# Fitting a minibinder to Coenzyme PQQ synthesis protein D

How can a small protein grip a surface where greasy side chains lie among polar groups and exposed backbone? It must cover the hydrocarbon without leaving buried polar atoms unpaired. Coenzyme PQQ synthesis protein D from Calidithermus poses this problem to a 63-residue minibinder. Every structure and outcome here is computed, and none is measured in an assay.

Target sequence (possibly one domain): MMEHTLDLLRQRPTLIEHAVINEDESGAITVLNPVTGKVFVINDVGRRVLELSDGNRSLEQIIVAVCEEFAQADPDLVRRDVQDFVAGCLAAQLLQA

Starting binder: SRSIFKKFLYELEDYPPGKVEYIREMFKEVLKAEDEEERREKRAEMQKEAHKLIKKLLKEIKQ

This is the structural model for those sequences.
């Protein structure tokens, strides 16, 4: 069962330089892209993925790091969810690769 | 389990971007600043207004 995930896994996603990240008192984490005007609401896992997306790590390396930090989560689900999240962020121009 | 990333990204994409256009205008002023102190002050003002706007938007999207 082959997927095109190898191309995505080798990319080195980078959070755009001007992203505005906020956390409110309820714990909601938001990211504004001031170039596009799009706003994202994410959780702690999503924030960690964006923090690791600094251009120095492949997506595969990011997934490994997230699996290690959130060891209670099923690694296959983490892998799928992180790939989907990163793909969505690339499509929304929040991440660049 | 439900994927939180996919749901939140979809909800915000559906919201009219015009509500954040004010923040984009403030960002243009951040980019024009040549003085490092002025740039920091304008960026901080933009971030403060962005937080207010996003809190309002989240309230309108989720009950």
């Amino acid at each position: 069962m082959m997927e095109h995930t190898l191309d995505l896994l080798r990319q080195r996603p980078t959070l755009i330089e001007h992203a505005v990240i906020n956390e409110d008192e309820s714990g909601a984490i938001t990211v504004l892209n001031p170039v596009t005007g799009k706003v994202f609401v994410i959780n702690d896992v999503g924030r960690r993925v964006l923090e690791l997306s600094d251009g120095n790590r492949s997506l595969e390396q990011i997934i490994v790091a997230v699996c290690e930090e959130f060891a209670q989560a099923d690694p296959d689900l983490v892998r799928r969810d992180v790939q989907d999240f990163v793909a969505g962020c690339l499509a929304a121009q929040l991440l660049q690769a | 389990s439900r994927s939180i990333f996919k749901k939140f990204l979809y909800e915000l994409e559906d919201y009219p971007p015009g509500k954040v256009e004010y923040i984009r205008e403030m960002f243009k002023e951040v980019l024009k600043a040549e003085d490092e102190e002025e740039r920091r002050e304008k960026r901080a003002e933009m971030q403060k207004e962005a937080h207010k706007l996003i809190k309002k938007l989240l309230k309108e999207i989720k009950q």

Each trial edits the binder and is compared with the current lead, initially the starting design.

## Trial 1: p.His51Arg

Problem: His51, in the binder's second helix, grazes target Asn22. Does a longer side chain help?

Solution: Predicted affinity holds steady. Arginine lies against target Val20 and Asn22, but the added contact does not displace the current lead.

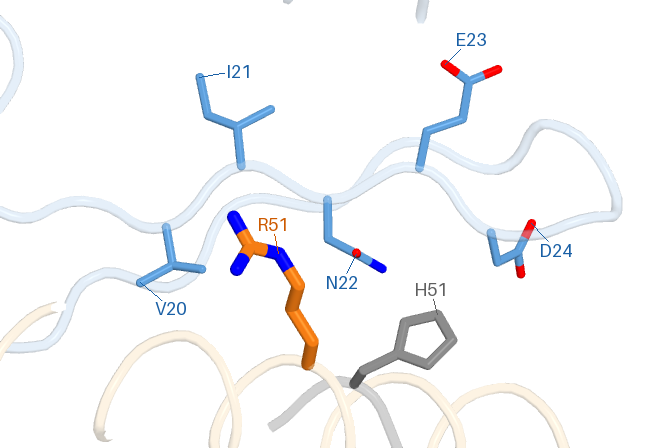
p.His51Arg near target Val20 and Asn22, with the old side chain gray, the new one orange and target residues blue. Dashes in these pictures mark polar contacts in a single prediction; the text follows the consensus of the predictions, so the two can differ.

## Trial 2: p.Met46Phe/p.Lys62Arg

Problem: Helical Met46 brushes target Val20, while Lys62, in the binder's tail, has no lasting partner. What do an aromatic ring and a guanidinium group change?

Solution: The calculation has no clear preference, so neither edit is kept. Phe46 contacts target Val20 and Pro34, while Arg62 forms a salt bridge with target Asp24 and a hydrogen bond to Ser26.

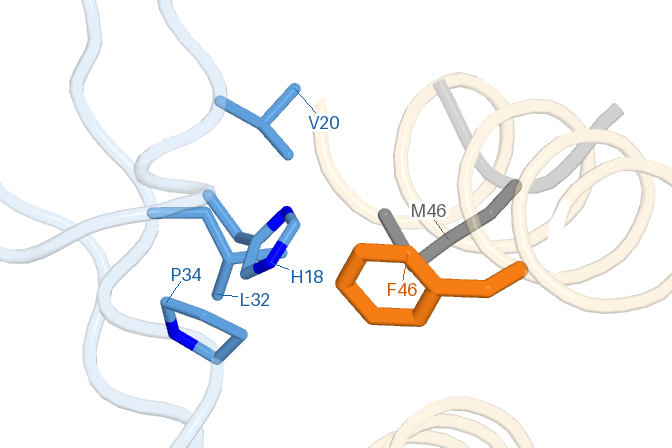
p.Met46Phe beside target Val20, Leu32 and Pro34.

## Trial 3: p.Lys62Arg

Problem: What happens when only the unpartnered Lys62 changes?

Solution: The variant scores level with the current lead and is set aside. Arg62 again reaches target Asp24 and Ser26. Elsewhere, binder Ile4 meets target Leu77, and binder Glu13 pairs with target Lys38. Water may compete too well for these charges to pay.

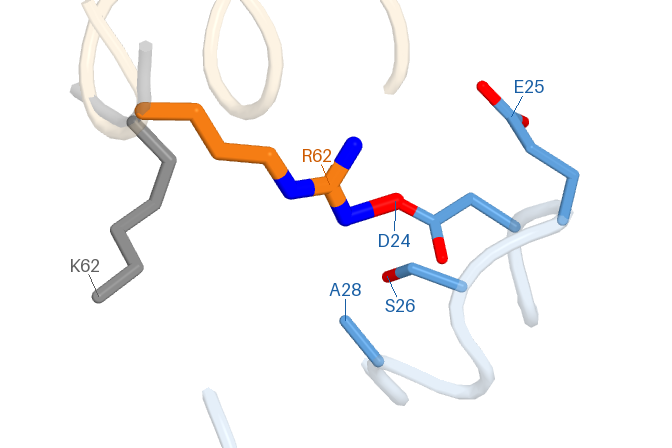
p.Lys62Arg near target Asp24 and Ser26.

## Trial 4: p.Ser3Asp/p.Phe5Trp/p.Lys55Val

Problem: In the binder's opening loop, Ser3 skims target Asp81, and Phe5 rests on target Val45, Gly46, Asp81 and Phe85. Helical Lys55 grazes target Glu25. How do the replacements fare?

Solution: Predicted affinity falls, no reliable complex emerges, and the edits are dropped. Asp3 might repel target Asp81, tryptophan might crowd its site, or valine might weaken the helix.

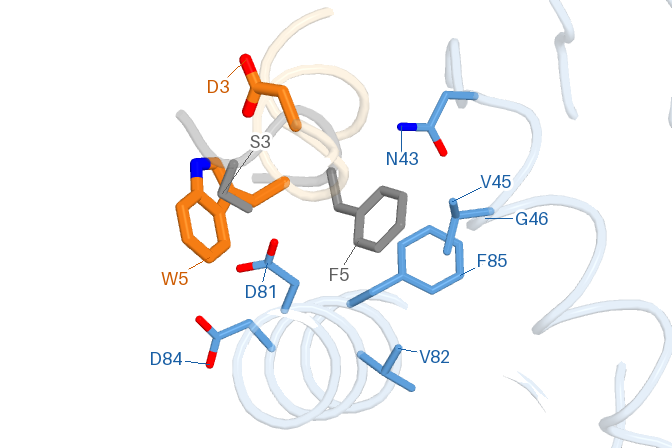
p.Phe5Trp and p.Ser3Asp near target Val45, Asp81 and Phe85.

## Trial 5: p.Glu11Pro/p.Phe27Tyr

Problem: Glu11, in the binder's strand, has no steady partner. Phe27, in the first helix, covers target His18, Pro34 and Val35. What follows from changing both?

Solution: The pair is disfavored by the calculation and discarded, with its placement uncertain. Proline lacks an amide hydrogen and may disrupt the strand, though this trial cannot separate the edits.

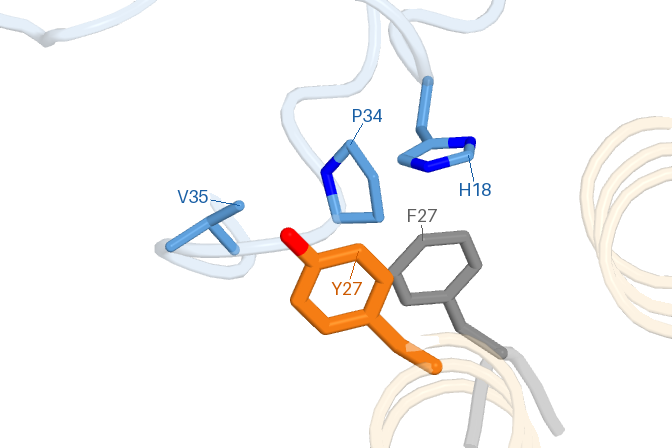
p.Phe27Tyr beside target His18, Pro34 and Val35.

## Trial 6: p.Phe5Asn/p.Phe8Leu/p.Val20Thr

Problem: Phe5 covers the target patch around Val45, loop residue Phe8 brushes target Val41 and Ile42, and helical Val20 meets target Gly37. What do smaller or more polar residues do?

Solution: Predicted binding barely moves, and the current lead stays. Asn5 only skims the target, but Leu8 settles on target Asp81 and Phe85, perhaps compensating. Thr20 hydrogen-bonds to the backbone of target Gly37.

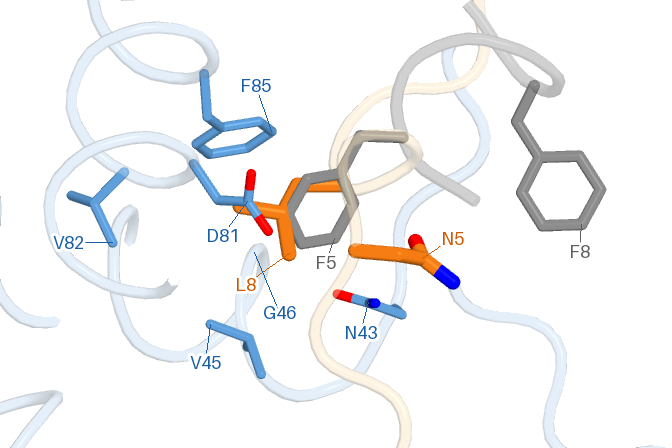
p.Phe5Asn and p.Phe8Leu near target Asn43, Asp81 and Phe85.

## Trial 7: p.Lys6Phe/p.Ile23Ser/p.Arg24Gln

Problem: Loop residue Lys6 grazes target Asp84. In the first helix, Ile23 contacts target Leu32, while Arg24 touches target Gly37 and hydrogen-bonds to the Val35 backbone. Are they replaceable?

Solution: This set comes out behind in the prediction, without a trustworthy pose, and is dropped. Serine may offer too little hydrocarbon, and glutamine too little reach.

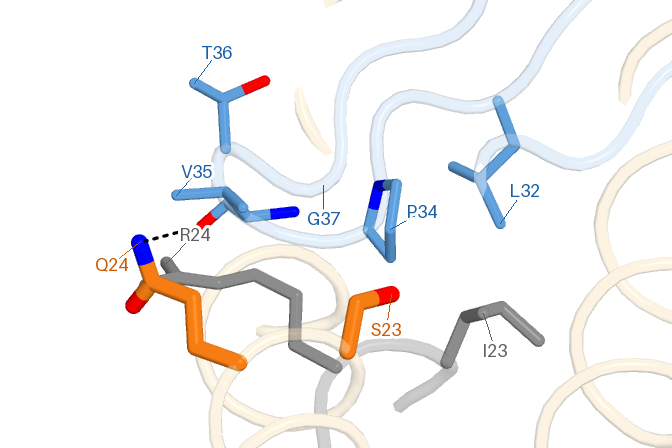
p.Arg24Gln and p.Ile23Ser near target Leu32, Val35 and Gly37.

## Trial 8: p.Arg43Lys/p.Met46Arg/p.Ile54Thr

Problem: Along the second helix, Arg43 brushes target His18, Met46 skims target Val20, and Ile54 sits on target Thr30 and Val39. How does a more polar face perform?

Solution: The edits are predicted to diminish binding and are not retained. No dependable pose results. Placing charge and a hydroxyl against largely nonpolar strands plausibly carries a dehydration cost.

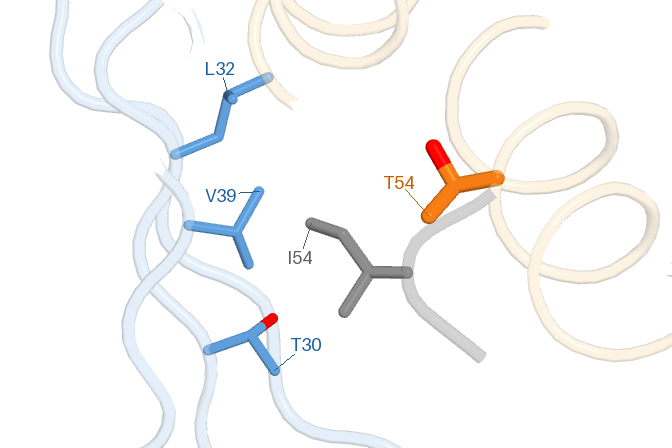
p.Ile54Thr near target Thr30, Leu32 and Val39.

## Trial 9: p.Lys55Asp

Problem: Lys55 makes glancing contact with target Glu25. Does reversing its charge matter?

Solution: The prediction is essentially unchanged, as is the current lead. Asp55 hydrogen-bonds to target Asn22, possibly just replacing a bond to water.

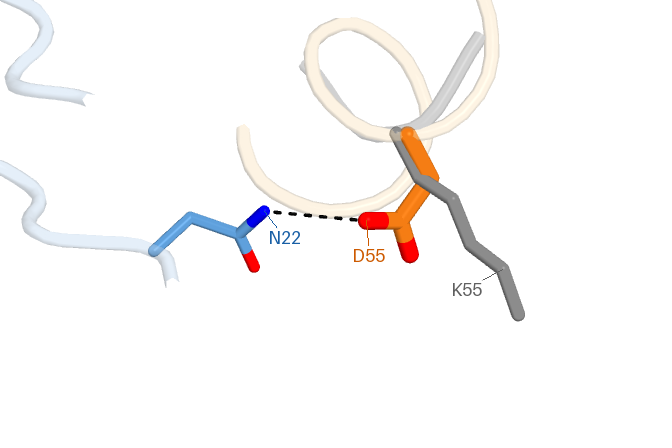
p.Lys55Asp beside target Asn22.

## Trial 10: p.Leu58Ile

Problem: Leu58, late in the second helix, leans on target Thr30. What does moving its branch point do?

Solution: The two isomers score alike, and leucine stays. Isoleucine touches target Asp24 as well as Thr30, suggesting that either shape fits.

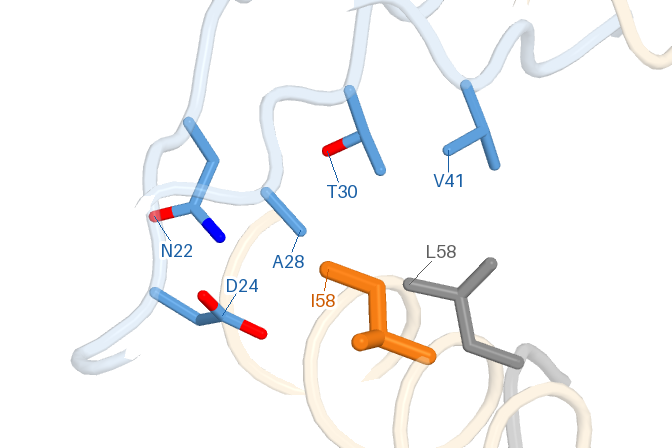
p.Leu58Ile near target Asp24 and Thr30.

## Trial 11: p.His51Thr

Problem: His51 only brushes target Asn22. Would a short hydroxyl-bearing residue suit it?

Solution: Computed affinity stays similar, so histidine remains. Thr51 hydrogen-bonds to target Asn22, while binder Leu9 loses target Gly88. With arginine also neutral, this position appears permissive.

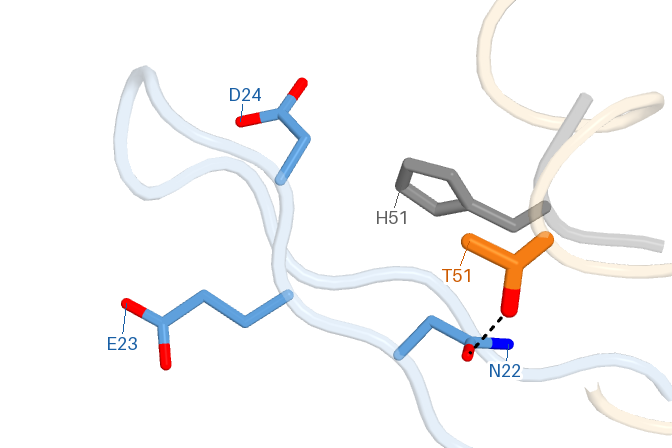
p.His51Thr beside target Asn22, Glu23 and Asp24.

## Trial 12: p.Phe8Pro/p.Phe27Tyr

Problem: Phe8 skims target Val41 and Ile42, and Phe27 covers target His18, Pro34 and Val35. How do a stiffer loop and an added hydroxyl combine?

Solution: The prediction is a near tie, and neither edit advances. Pro8 grazes target Phe85, and Tyr27 keeps the ring's contacts. This tolerance of tyrosine points toward Pro11 as the likelier trouble in trial 5.

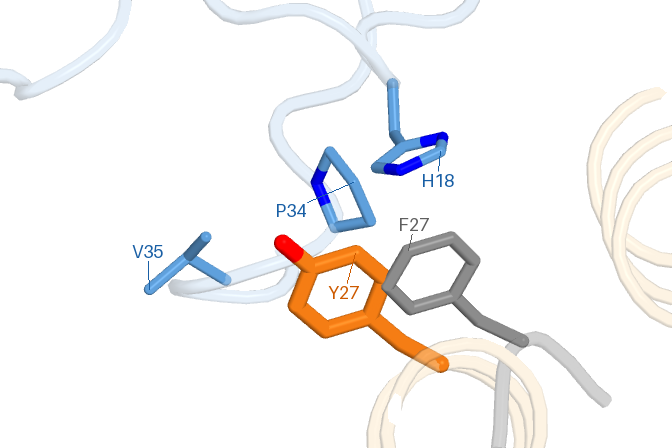
p.Phe27Tyr near target His18, Pro34 and Val35.

## Trial 13: p.Phe27Tyr/p.Arg43Leu/p.Lys62Arg

Problem: Phe27 rests on target His18, Pro34 and Val35, Arg43 grazes that same histidine, and Lys62 lacks a partner. What do these edits do together?

Solution: Predicted affinity rises, and the variant becomes the current lead. Tyr27 adds hydrogen bonds to target His18 and the Glu17 backbone, Leu43 presses on His18, and Arg62 engages target Asp24 and Ser26. Leucine may help seat the histidine against tyrosine, but it is never tested alone, so the credit stays with the set.

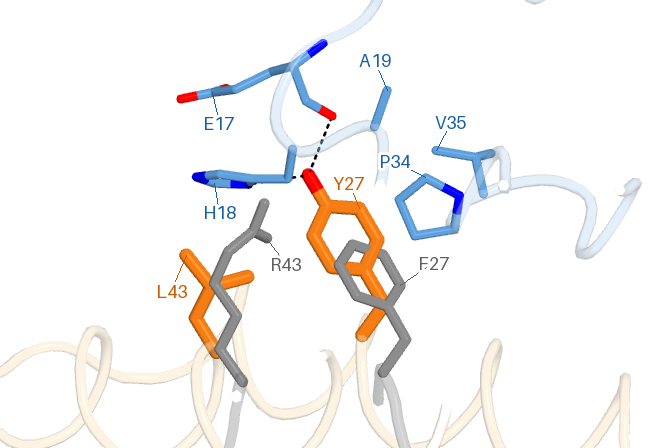
p.Phe27Tyr and p.Arg43Leu around target Glu17, His18 and Pro34.

## Trial 14: p.Ile54Met

Problem: In the current lead, Ile54 contacts target Thr30, Leu32 and Val39. How does an unbranched side chain compare?

Solution: Methionine scores above isoleucine and is carried forward. It spreads across target Val20, Asn22, Thr30, Val31 and Leu32. Its flexible, nonpolar chain probably follows the strands' surface more closely.

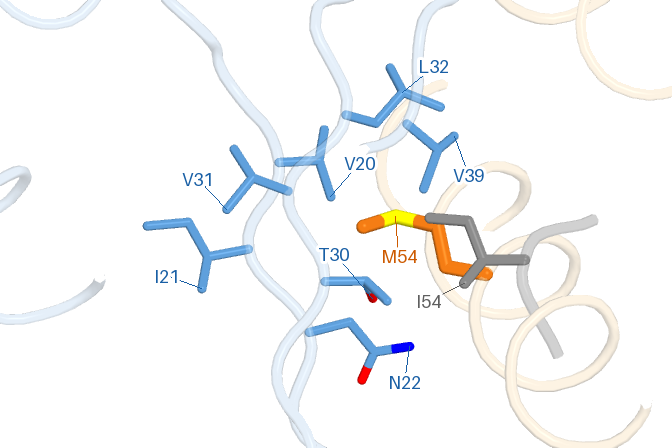
p.Ile54Met among target Val20, Asn22, Thr30 and Leu32.

## Trial 15: p.Phe5Lys

Problem: Phe5 now lies on target Val45, Gly46 and Asp81. What does a positive charge do here?

Solution: Predicted binding is about the same, and phenylalanine stays. Lys5 finds no lasting partner. As with asparagine earlier, the ring seems dispensable, so its loss alone is unlikely to explain trial 4.

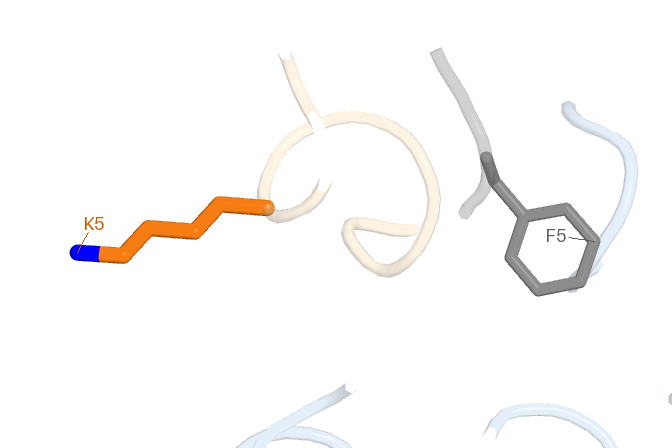
p.Phe5Lys, with no target residue close enough to draw.

## Trial 16: p.Phe8Pro/p.Met46Phe

Problem: Phe8 brushes target Val41, and Met46 now contacts target Pro34. How do these edits behave in the current lead?

Solution: They are predicted to boost binding greatly, and both are kept. Pro8 sits on target Phe85, while Phe46 covers target Val20, Leu32 and Pro34. Binder Leu9, Leu12 and Met54 gain contact with target Cys89, Val41 and Val39, respectively. Each edit appeared earlier in a neutral pair, so the gain may depend on their combination or on the edits kept since.

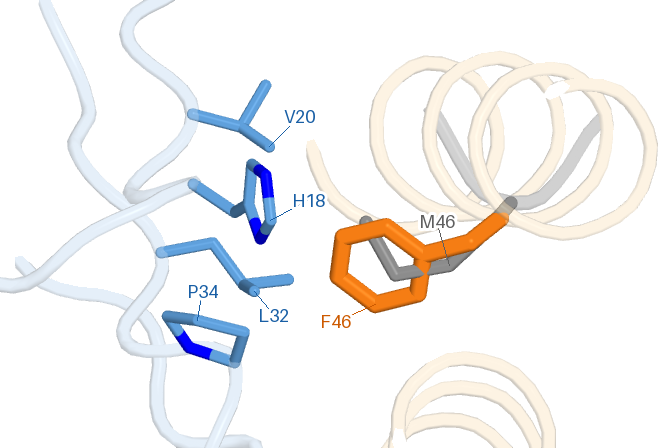
p.Met46Phe near target Val20, Leu32 and Pro34.

## What the target wants

The best design carries p.Phe8Pro/p.Phe27Tyr/p.Arg43Leu/p.Met46Phe/p.Ile54Met/p.Lys62Arg. It scores far above the start in the prediction, with a confidently modelled interface.

Final binder: SRSIFKKPLYELEDYPPGKVEYIREMYKEVLKAEDEEERREKLAEFQKEAHKLMKKLLKEIRQ

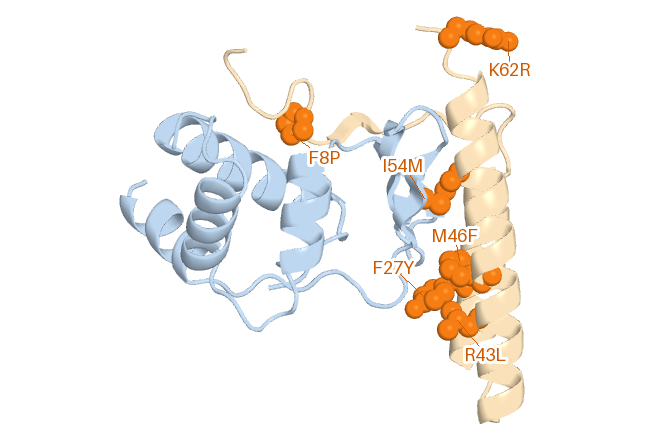
The final complex, with the target pale blue, the binder pale orange and side chains that differ from the start as orange spheres.

The predictions favor nonpolar coverage of target Val20, Leu32, Pro34 and Val39, supplied by binder Ile23, aromatic Phe46, small Ala50 and flexible Met54. Around target His18, they favor binder Tyr27, with its ring and hydroxyl, together with aliphatic Leu43. Binder Arg24 reaches the backbone of target Val35.

Binder Pro8 and Leu9 cover target Phe85, while binder Tyr10 and Leu12 pair backbone to backbone with target Val41 and Val39. Binder positions 5, 51, 55 and 58 tolerate some change, and the Arg62 salt bridge is neither helpful alone nor retained in the final model.

The calculations caution against proline within the binder's strand, polar residues at binder positions 23, 46 and 54, and the Asp3/Trp5/Val55 combination, although each warning comes from grouped edits. Isolated polar contacts at the rim bring little predicted benefit.